Q: The target is a DUF4326 domain-containing protein from Actinomycetes.

Target sequence: MTGEARTPRRVRVTWRHKGGRQPSGVVYVGRPTRWGNPYPVQTYGLNEALRRFREHLRARPDLVADAREVLTGYDLACYCPEGQPCHADEWLTLLNTSQVG

Starting nanobody binder, numbered sequentially: QVQLVESGGGPVEAGGSLRLSCAASGRGFRKYDYAWFRQAPGKEREFLSVLSPSGETASIADSVKGRFTMSRDPAKITVYLQMNGLKPEDTAVYYCAASPGVLDVDPSDEFLYPDWGQGTQVTVSS

A: The structures and effects described here come from a structural model, so they are likely but unverified predictions.

Q: The first trial swaps the binder's glycine 28 to proline, glycine 101 to valine and phenylalanine 111 to isoleucine. Does that hurt binding?

A: Yes, predicted binding falls. Phe111, in the binder's CDR3 loop, originally lies against target Trp15, Arg16 and Gly20 through Gln22, while both glycines make little contact. The variant cannot be placed reliably, so no single swap takes the blame.

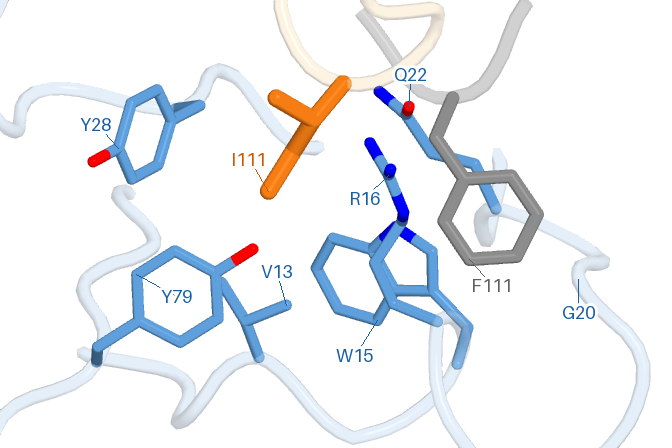
Phenylalanine 111 to isoleucine near target Trp15, Arg16 and Tyr28, with the old side chain gray, the new one orange and target residues blue. Dashes in these pictures mark polar contacts in a single prediction; only those that persist from model to model count as bonds in the text.

Q: Give a verdict on valine 102 to glycine, phenylalanine 111 to isoleucine and leucine 112 to phenylalanine: tighter, looser or the same?

A: Tighter, as modelled. Ile111 trades most of phenylalanine's partners for target Val13, Tyr28 and Tyr79, keeping Arg16. Phe112 keeps leucine's contact with target Tyr28 and reaches Pro32 and Thr33, which Gly102 grazes. Better hydrophobic coverage may outweigh a lost hydrogen bond to target Gln22. All three swaps enter the baseline, the best design so far.

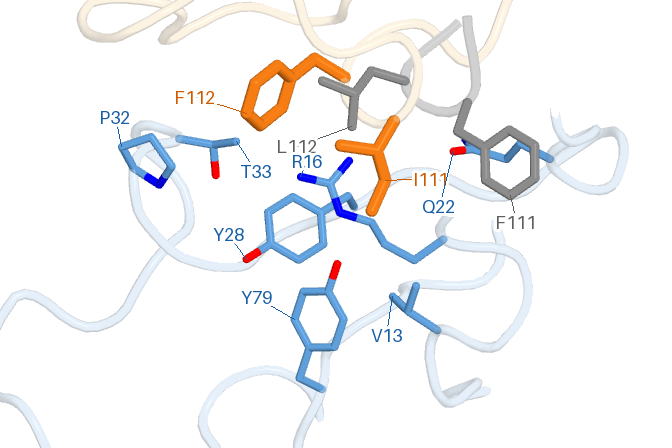
Phenylalanine 111 to isoleucine and leucine 112 to phenylalanine, around target Tyr28, Pro32 and Tyr79.

Q: I only have budget for improvements. Does glycine 101 to valine alone qualify?

A: It qualifies; predicted binding rises sharply. Glycine only skims target Arg34 and Trp35. Valine nestles against target Thr33 and Trp35 and makes a backbone hydrogen bond with Arg34, while binder Pro100 gains one to Trp35. The branched side chain probably fills a gap and steadies the loop. It joins the baseline.

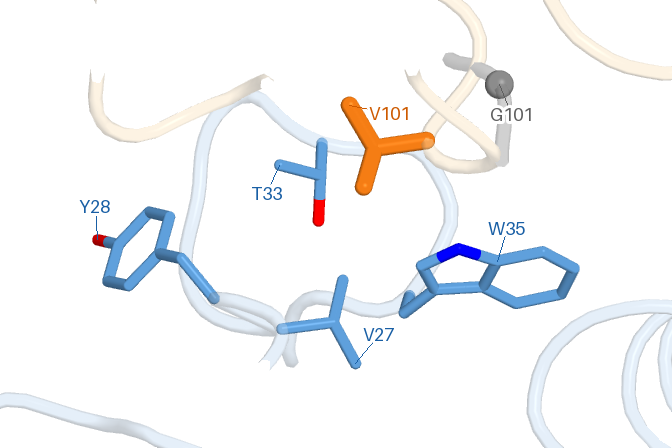
Glycine 101 to valine beside target Thr33 and Trp35.

Q: Would you expect arginine 27 to glutamine to loosen the hold?

A: No, the predicted hold is about the same. In CDR1, Arg27 hydrogen-bonds to the target backbone at Arg68 and Glu69. Glutamine keeps the Glu69 bond, suggesting the charge is dispensable. The baseline retains arginine.

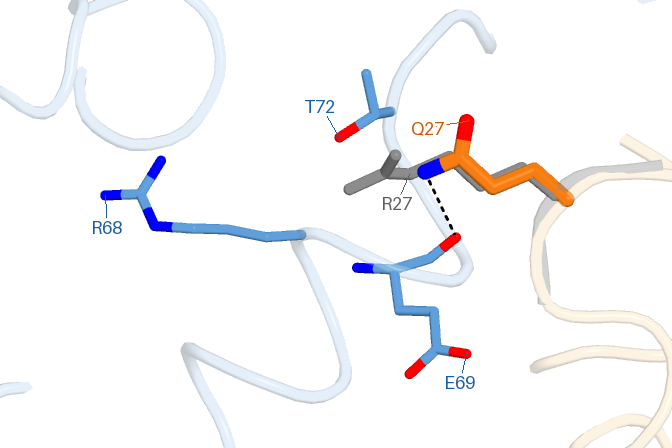
Arginine 27 to glutamine near target Arg68 and Glu69.

Q: Is arginine 27 to lysine, isoleucine 111 to valine and tyrosine 113 to aspartate an upgrade?

A: No, it's a large predicted downgrade, with no dependable pose. The swaps alter Arg27's bonding group, shorten Ile111 in its hydrophobic patch and put a charge near target Gln22. Their effects cannot be separated.

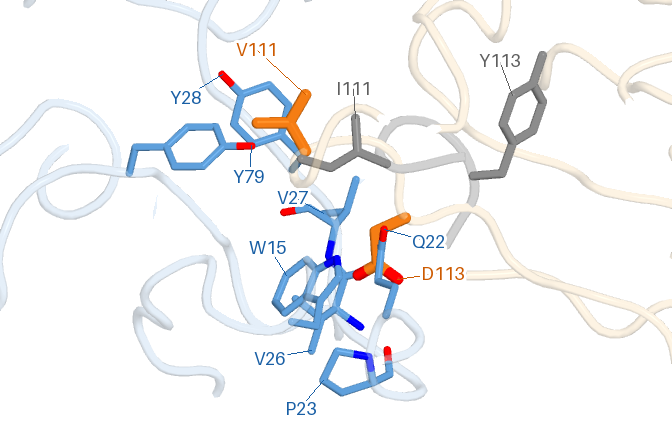
Isoleucine 111 to valine and tyrosine 113 to aspartate near target Gln22 and Tyr28, with the variant laid onto the earlier pose.

Q: Is binding impaired by aspartate 109 to asparagine, phenylalanine 112 to leucine and proline 114 to alanine?

A: Yes, severely, in the prediction. In the baseline, Asp109 forms a salt bridge with target Arg16, Phe112 covers Tyr28, Pro32 and Thr33, and Pro114 meets Val27 and Tyr74. Losing charge or ring area could matter, but the new pose is too uncertain to tell.

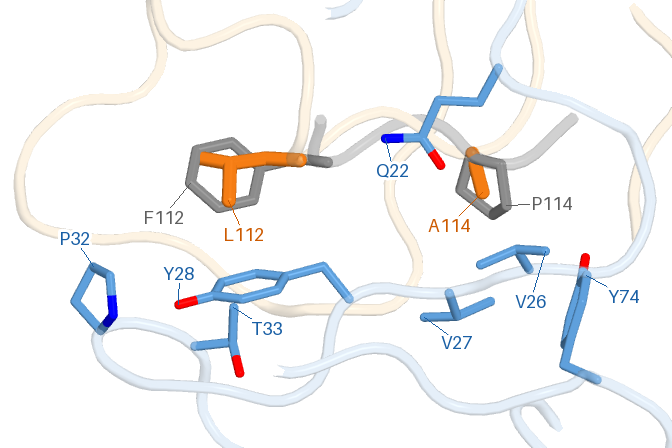
Proline 114 to alanine and phenylalanine 112 to leucine near target Val27, Tyr28 and Tyr74.

Q: Do arginine 27 to lysine, glycine 28 to arginine and aspartate 115 to phenylalanine hurt?

A: Yes, predicted binding drops steeply. Arg28 reaches target Glu69, but Lys27 loses arginine's contacts. Phe115 touches target Tyr74 without aspartate's hydrogen bond, and binder Lys31 loses its salt bridge to target Asp66. The added contact apparently cannot replace these polar links.

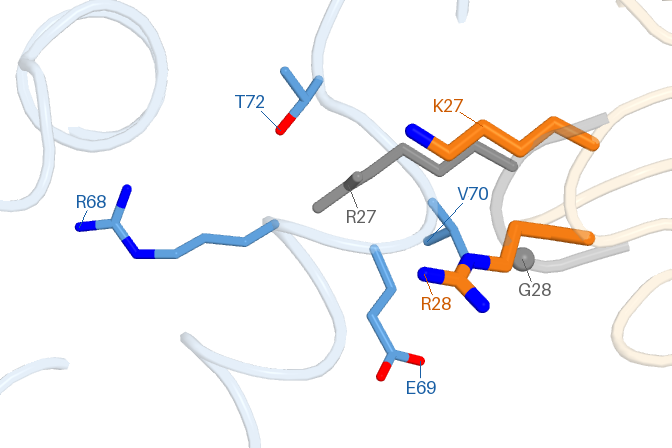
Glycine 28 to arginine and arginine 27 to lysine near target Glu69 and Val70.

Q: Proline 114 to glutamine: tighter, looser or the same?

A: Much looser, by prediction, and the binder finds no convincing position. Proline sits against target Val27 and Tyr74, where a longer, polar side chain probably fits poorly.

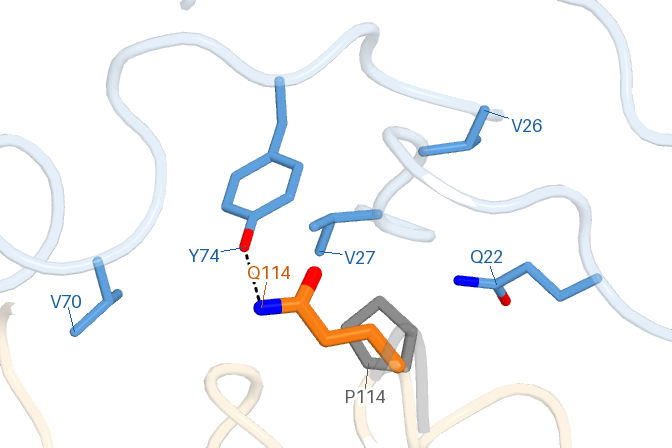
Proline 114 to glutamine beside target Val27 and Tyr74.

Q: Does glycine 28 to lysine earn a place in my budget?

A: It doesn't; expected binding falls a long way. Gly28 brushes target Glu69 and Val70. Lysine makes no lasting contact despite the nearby acid, and binder Arg27 and Gln1 lose bonds to target Arg68 and Gly73, respectively. The loop may need glycine's flexibility.

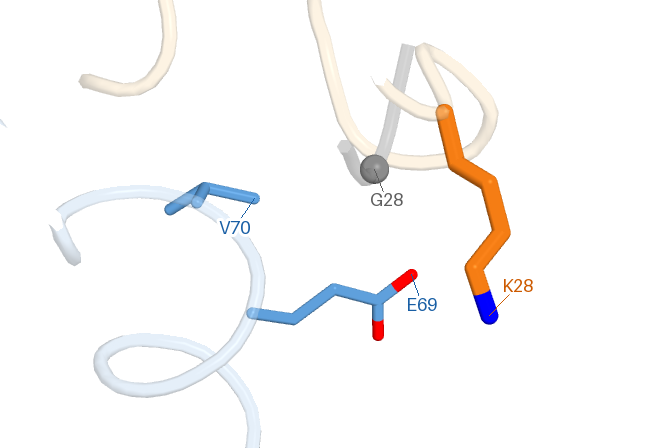
Glycine 28 to lysine near target Glu69 and Val70.

Q: Would arginine 27 to glycine, valine 105 to histidine and aspartate 115 to asparagine loosen the hold?

A: Yes, the modelled hold loosens greatly. His105 still touches target Pro32 and Asn115 still bonds to Tyr74. However, Gly27 loses arginine's contacts, and binder Tyr32 loses hydrogen bonds to target Val70 and Tyr74, suggesting CDR1 comes unmoored.

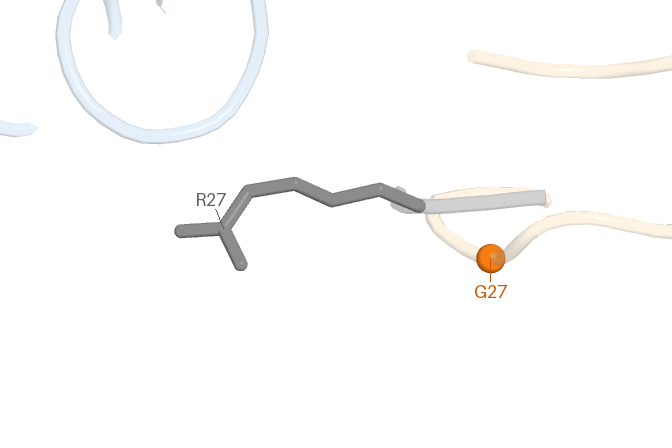
Arginine 27 to glycine, with the old binder laid onto the new pose and no target residue close enough to draw.

Q: Are glycine 28 to threonine, tyrosine 32 to tryptophan and proline 100 to isoleucine an upgrade?

A: No, a major predicted downgrade. Trp32 lacks tyrosine's hydroxyl and loses its hydrogen bonds. Ile100 keeps target Val70 but gives up Val27 and the Trp35 bond, while Thr28 only grazes Glu69. Extra bulk may disturb both loops.

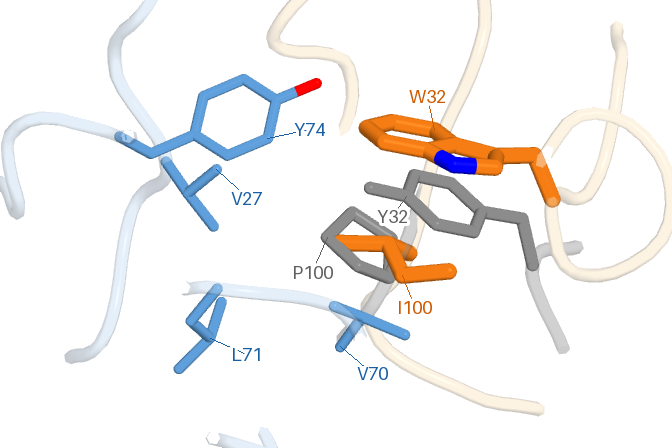
Proline 100 to isoleucine and tyrosine 32 to tryptophan near target Val27, Val70 and Tyr74.

Q: Does glycine 28 to serine impair binding?

A: Yes, predicted binding is badly impaired. Serine makes no stable contact, and neighboring Arg27 loses its bonds to target Arg68 and Glu69. That so small a side chain does this points toward backbone shape.

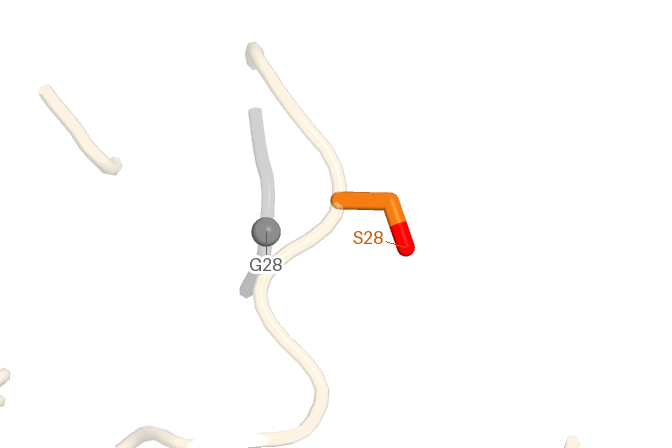
Glycine 28 to serine, with the old binder laid onto the new pose and no target residue within drawing range.

Q: Do proline 100 to leucine, valine 105 to proline and aspartate 109 to glycine hurt?

A: Yes, heavily, according to the model, which cannot settle on a pose. The original residues meet target Val27 and Val70, Pro32, and Arg16, respectively. Moving a proline may reshape CDR3, and glycine cannot form the salt bridge.

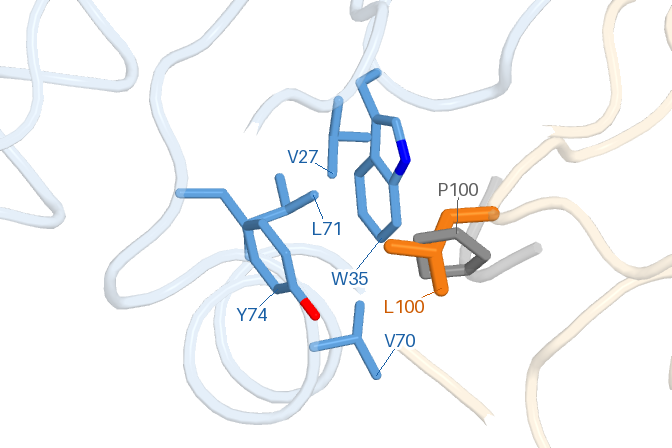
Proline 100 to leucine among target Val27, Trp35 and Val70.

Q: What's the verdict on tyrosine 32 to methionine, aspartate 109 to glutamate and phenylalanine 112 to tryptophan?

A: Far looser, as predicted. Met32 touches target Val70 without tyrosine's hydrogen bonds. Glu109 keeps the charge but loses the salt bridge to target Arg16. Trp112 loses target Pro32, and binder Ile111 leaves target Tyr28. Similar chemistry seems insufficient when the shape changes.

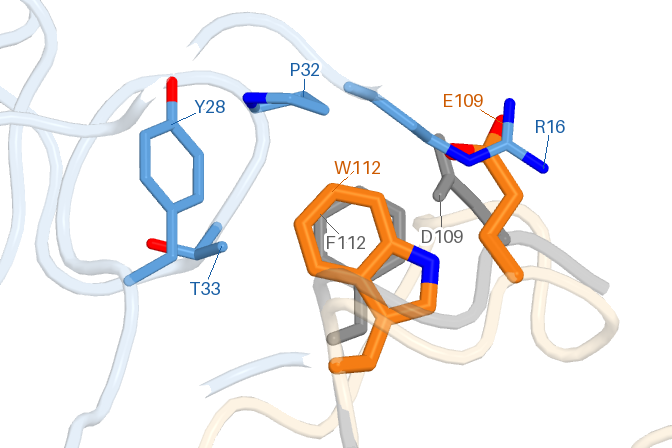
Phenylalanine 112 to tryptophan and aspartate 109 to glutamate near target Arg16, Tyr28 and Pro32.

Q: Do tyrosine 32 to arginine, aspartate 109 to phenylalanine and isoleucine 111 to aspartate qualify for my budget?

A: They don't; predicted binding goes down. Arg32 preserves tyrosine's contacts, Asp111 takes over the salt bridge to target Arg16, and Phe109 meets Trp15 and His17. But position 111 leaves target Val13, Tyr28 and Tyr79, and Phe112 leaves Pro32 and Thr33. The new polar bonds apparently don't repay that lost packing.

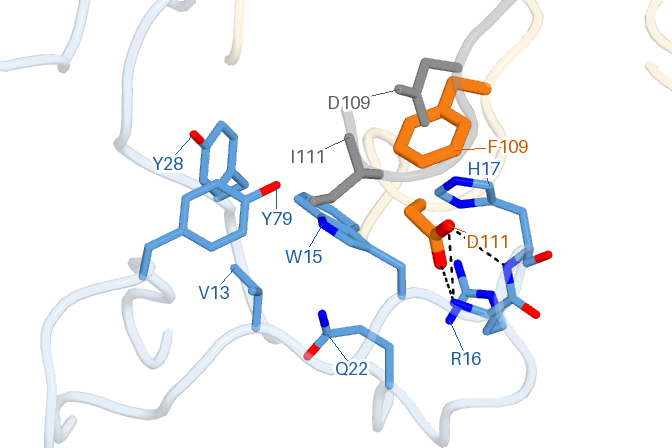
Isoleucine 111 to aspartate and aspartate 109 to phenylalanine near target Trp15, Arg16 and His17.

Q: Would you expect glycine 28 to proline alone to loosen the hold?

A: Yes, the computed hold is far weaker. Proline presses against target Glu69, but binder Arg27 shifts from target Arg68 and Glu69 to Thr72 and Tyr74. As with lysine and serine, replacing glycine seems to displace its neighbor.

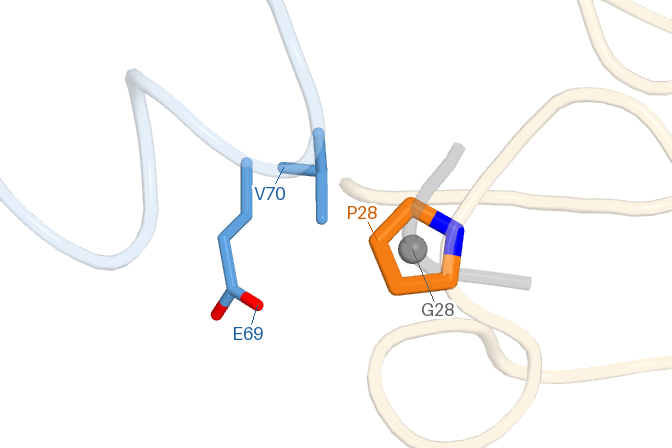
Glycine 28 to proline beside target Glu69 and Val70.

Q: Is valine 101 to isoleucine an upgrade?

A: No, it's a steep predicted downgrade. Isoleucine still touches target Thr33 and Trp35, but the backbone bond with Arg34 disappears. One extra carbon may push the backbones apart.

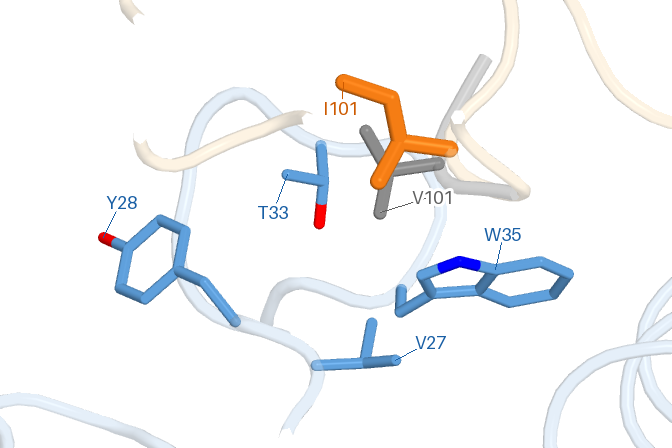
Valine 101 to isoleucine beside target Thr33 and Trp35.

Q: Is binding impaired by aspartate 104 to threonine, valine 105 to glutamine and proline 114 to alanine?

A: Not at all; predicted binding is enhanced. Thr104 now skims target Pro32 as Gln105 lets go of it. Ala114 keeps proline's contacts with target Val27 and Tyr74, and binder Tyr113 regains its backbone bond to target Gln22. That bond may help, though no swap can be credited alone. All three enter the baseline.

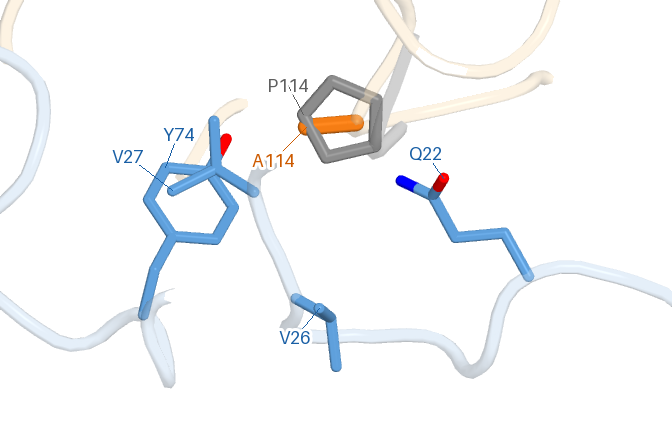
Proline 114 to alanine near target Gln22, Val27 and Tyr74.

Q: Do valine 101 to serine, alanine 114 to phenylalanine and aspartate 115 to asparagine hurt?

A: Yes, predicted binding suffers greatly. Ser101 keeps the bond with target Arg34 but loses Trp35. Phe114 still meets target Val27 and Tyr74, yet Asn115 and binder Tyr32 no longer bond to Tyr74, perhaps because the new ring crowds them.

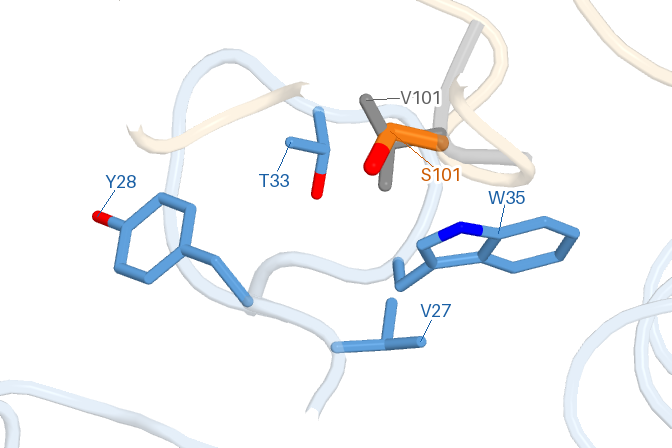
Valine 101 to serine near target Thr33 and Trp35.

Q: Which design is best overall?

A: The baseline carrying Val101, Gly102, Thr104, Gln105, Ile111, Phe112 and Ala114. It is predicted to bind far better than the start, with a confidently modelled interface.

Its sequence: QVQLVESGGGPVEAGGSLRLSCAASGRGFRKYDYAWFRQAPGKEREFLSVLSPSGETASIADSVKGRFTMSRDPAKITVYLQMNGLKPEDTAVYYCAASPVGLTQDPSDEIFYADWGQGTQVTVSS

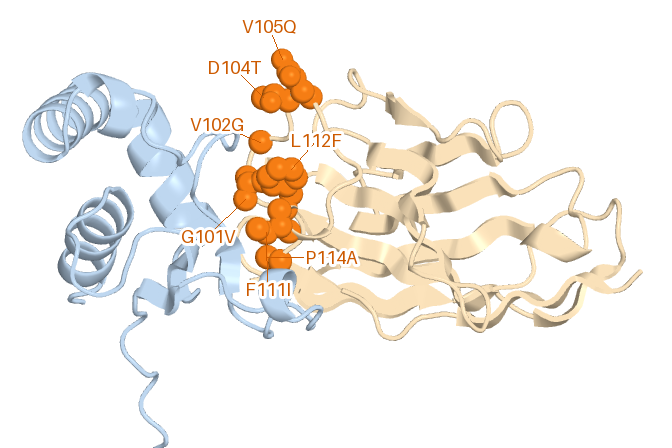
The final complex, with the target pale blue, the binder pale orange and side chains that differ from the start as orange spheres.

Q: What does this target want from a binder?

A: The predictions favor closely fitted hydrophobic residues in CDR3. Valine at 101 has the clearest support, contacting target Thr33 and Trp35 while allowing backbone pairing with Arg34. The best design also has Ile111 and Phe112 around target Tyr28, Pro100 against Val27 and Val70, and a compact residue at 114.

Around that core, they favor polar links: binder Asp109 to target Arg16, Lys31 to Asp66 and Glu69, Tyr32 and Asp115 to Tyr74, and arginine or glutamine at 27 to Glu69's backbone. Several of these preferences rest only on combined swaps or modelled contacts.

They argue against replacing Gly28, enlarging Val101, putting a long side chain at 114, or trading hydrophobic packing at 111 for charge.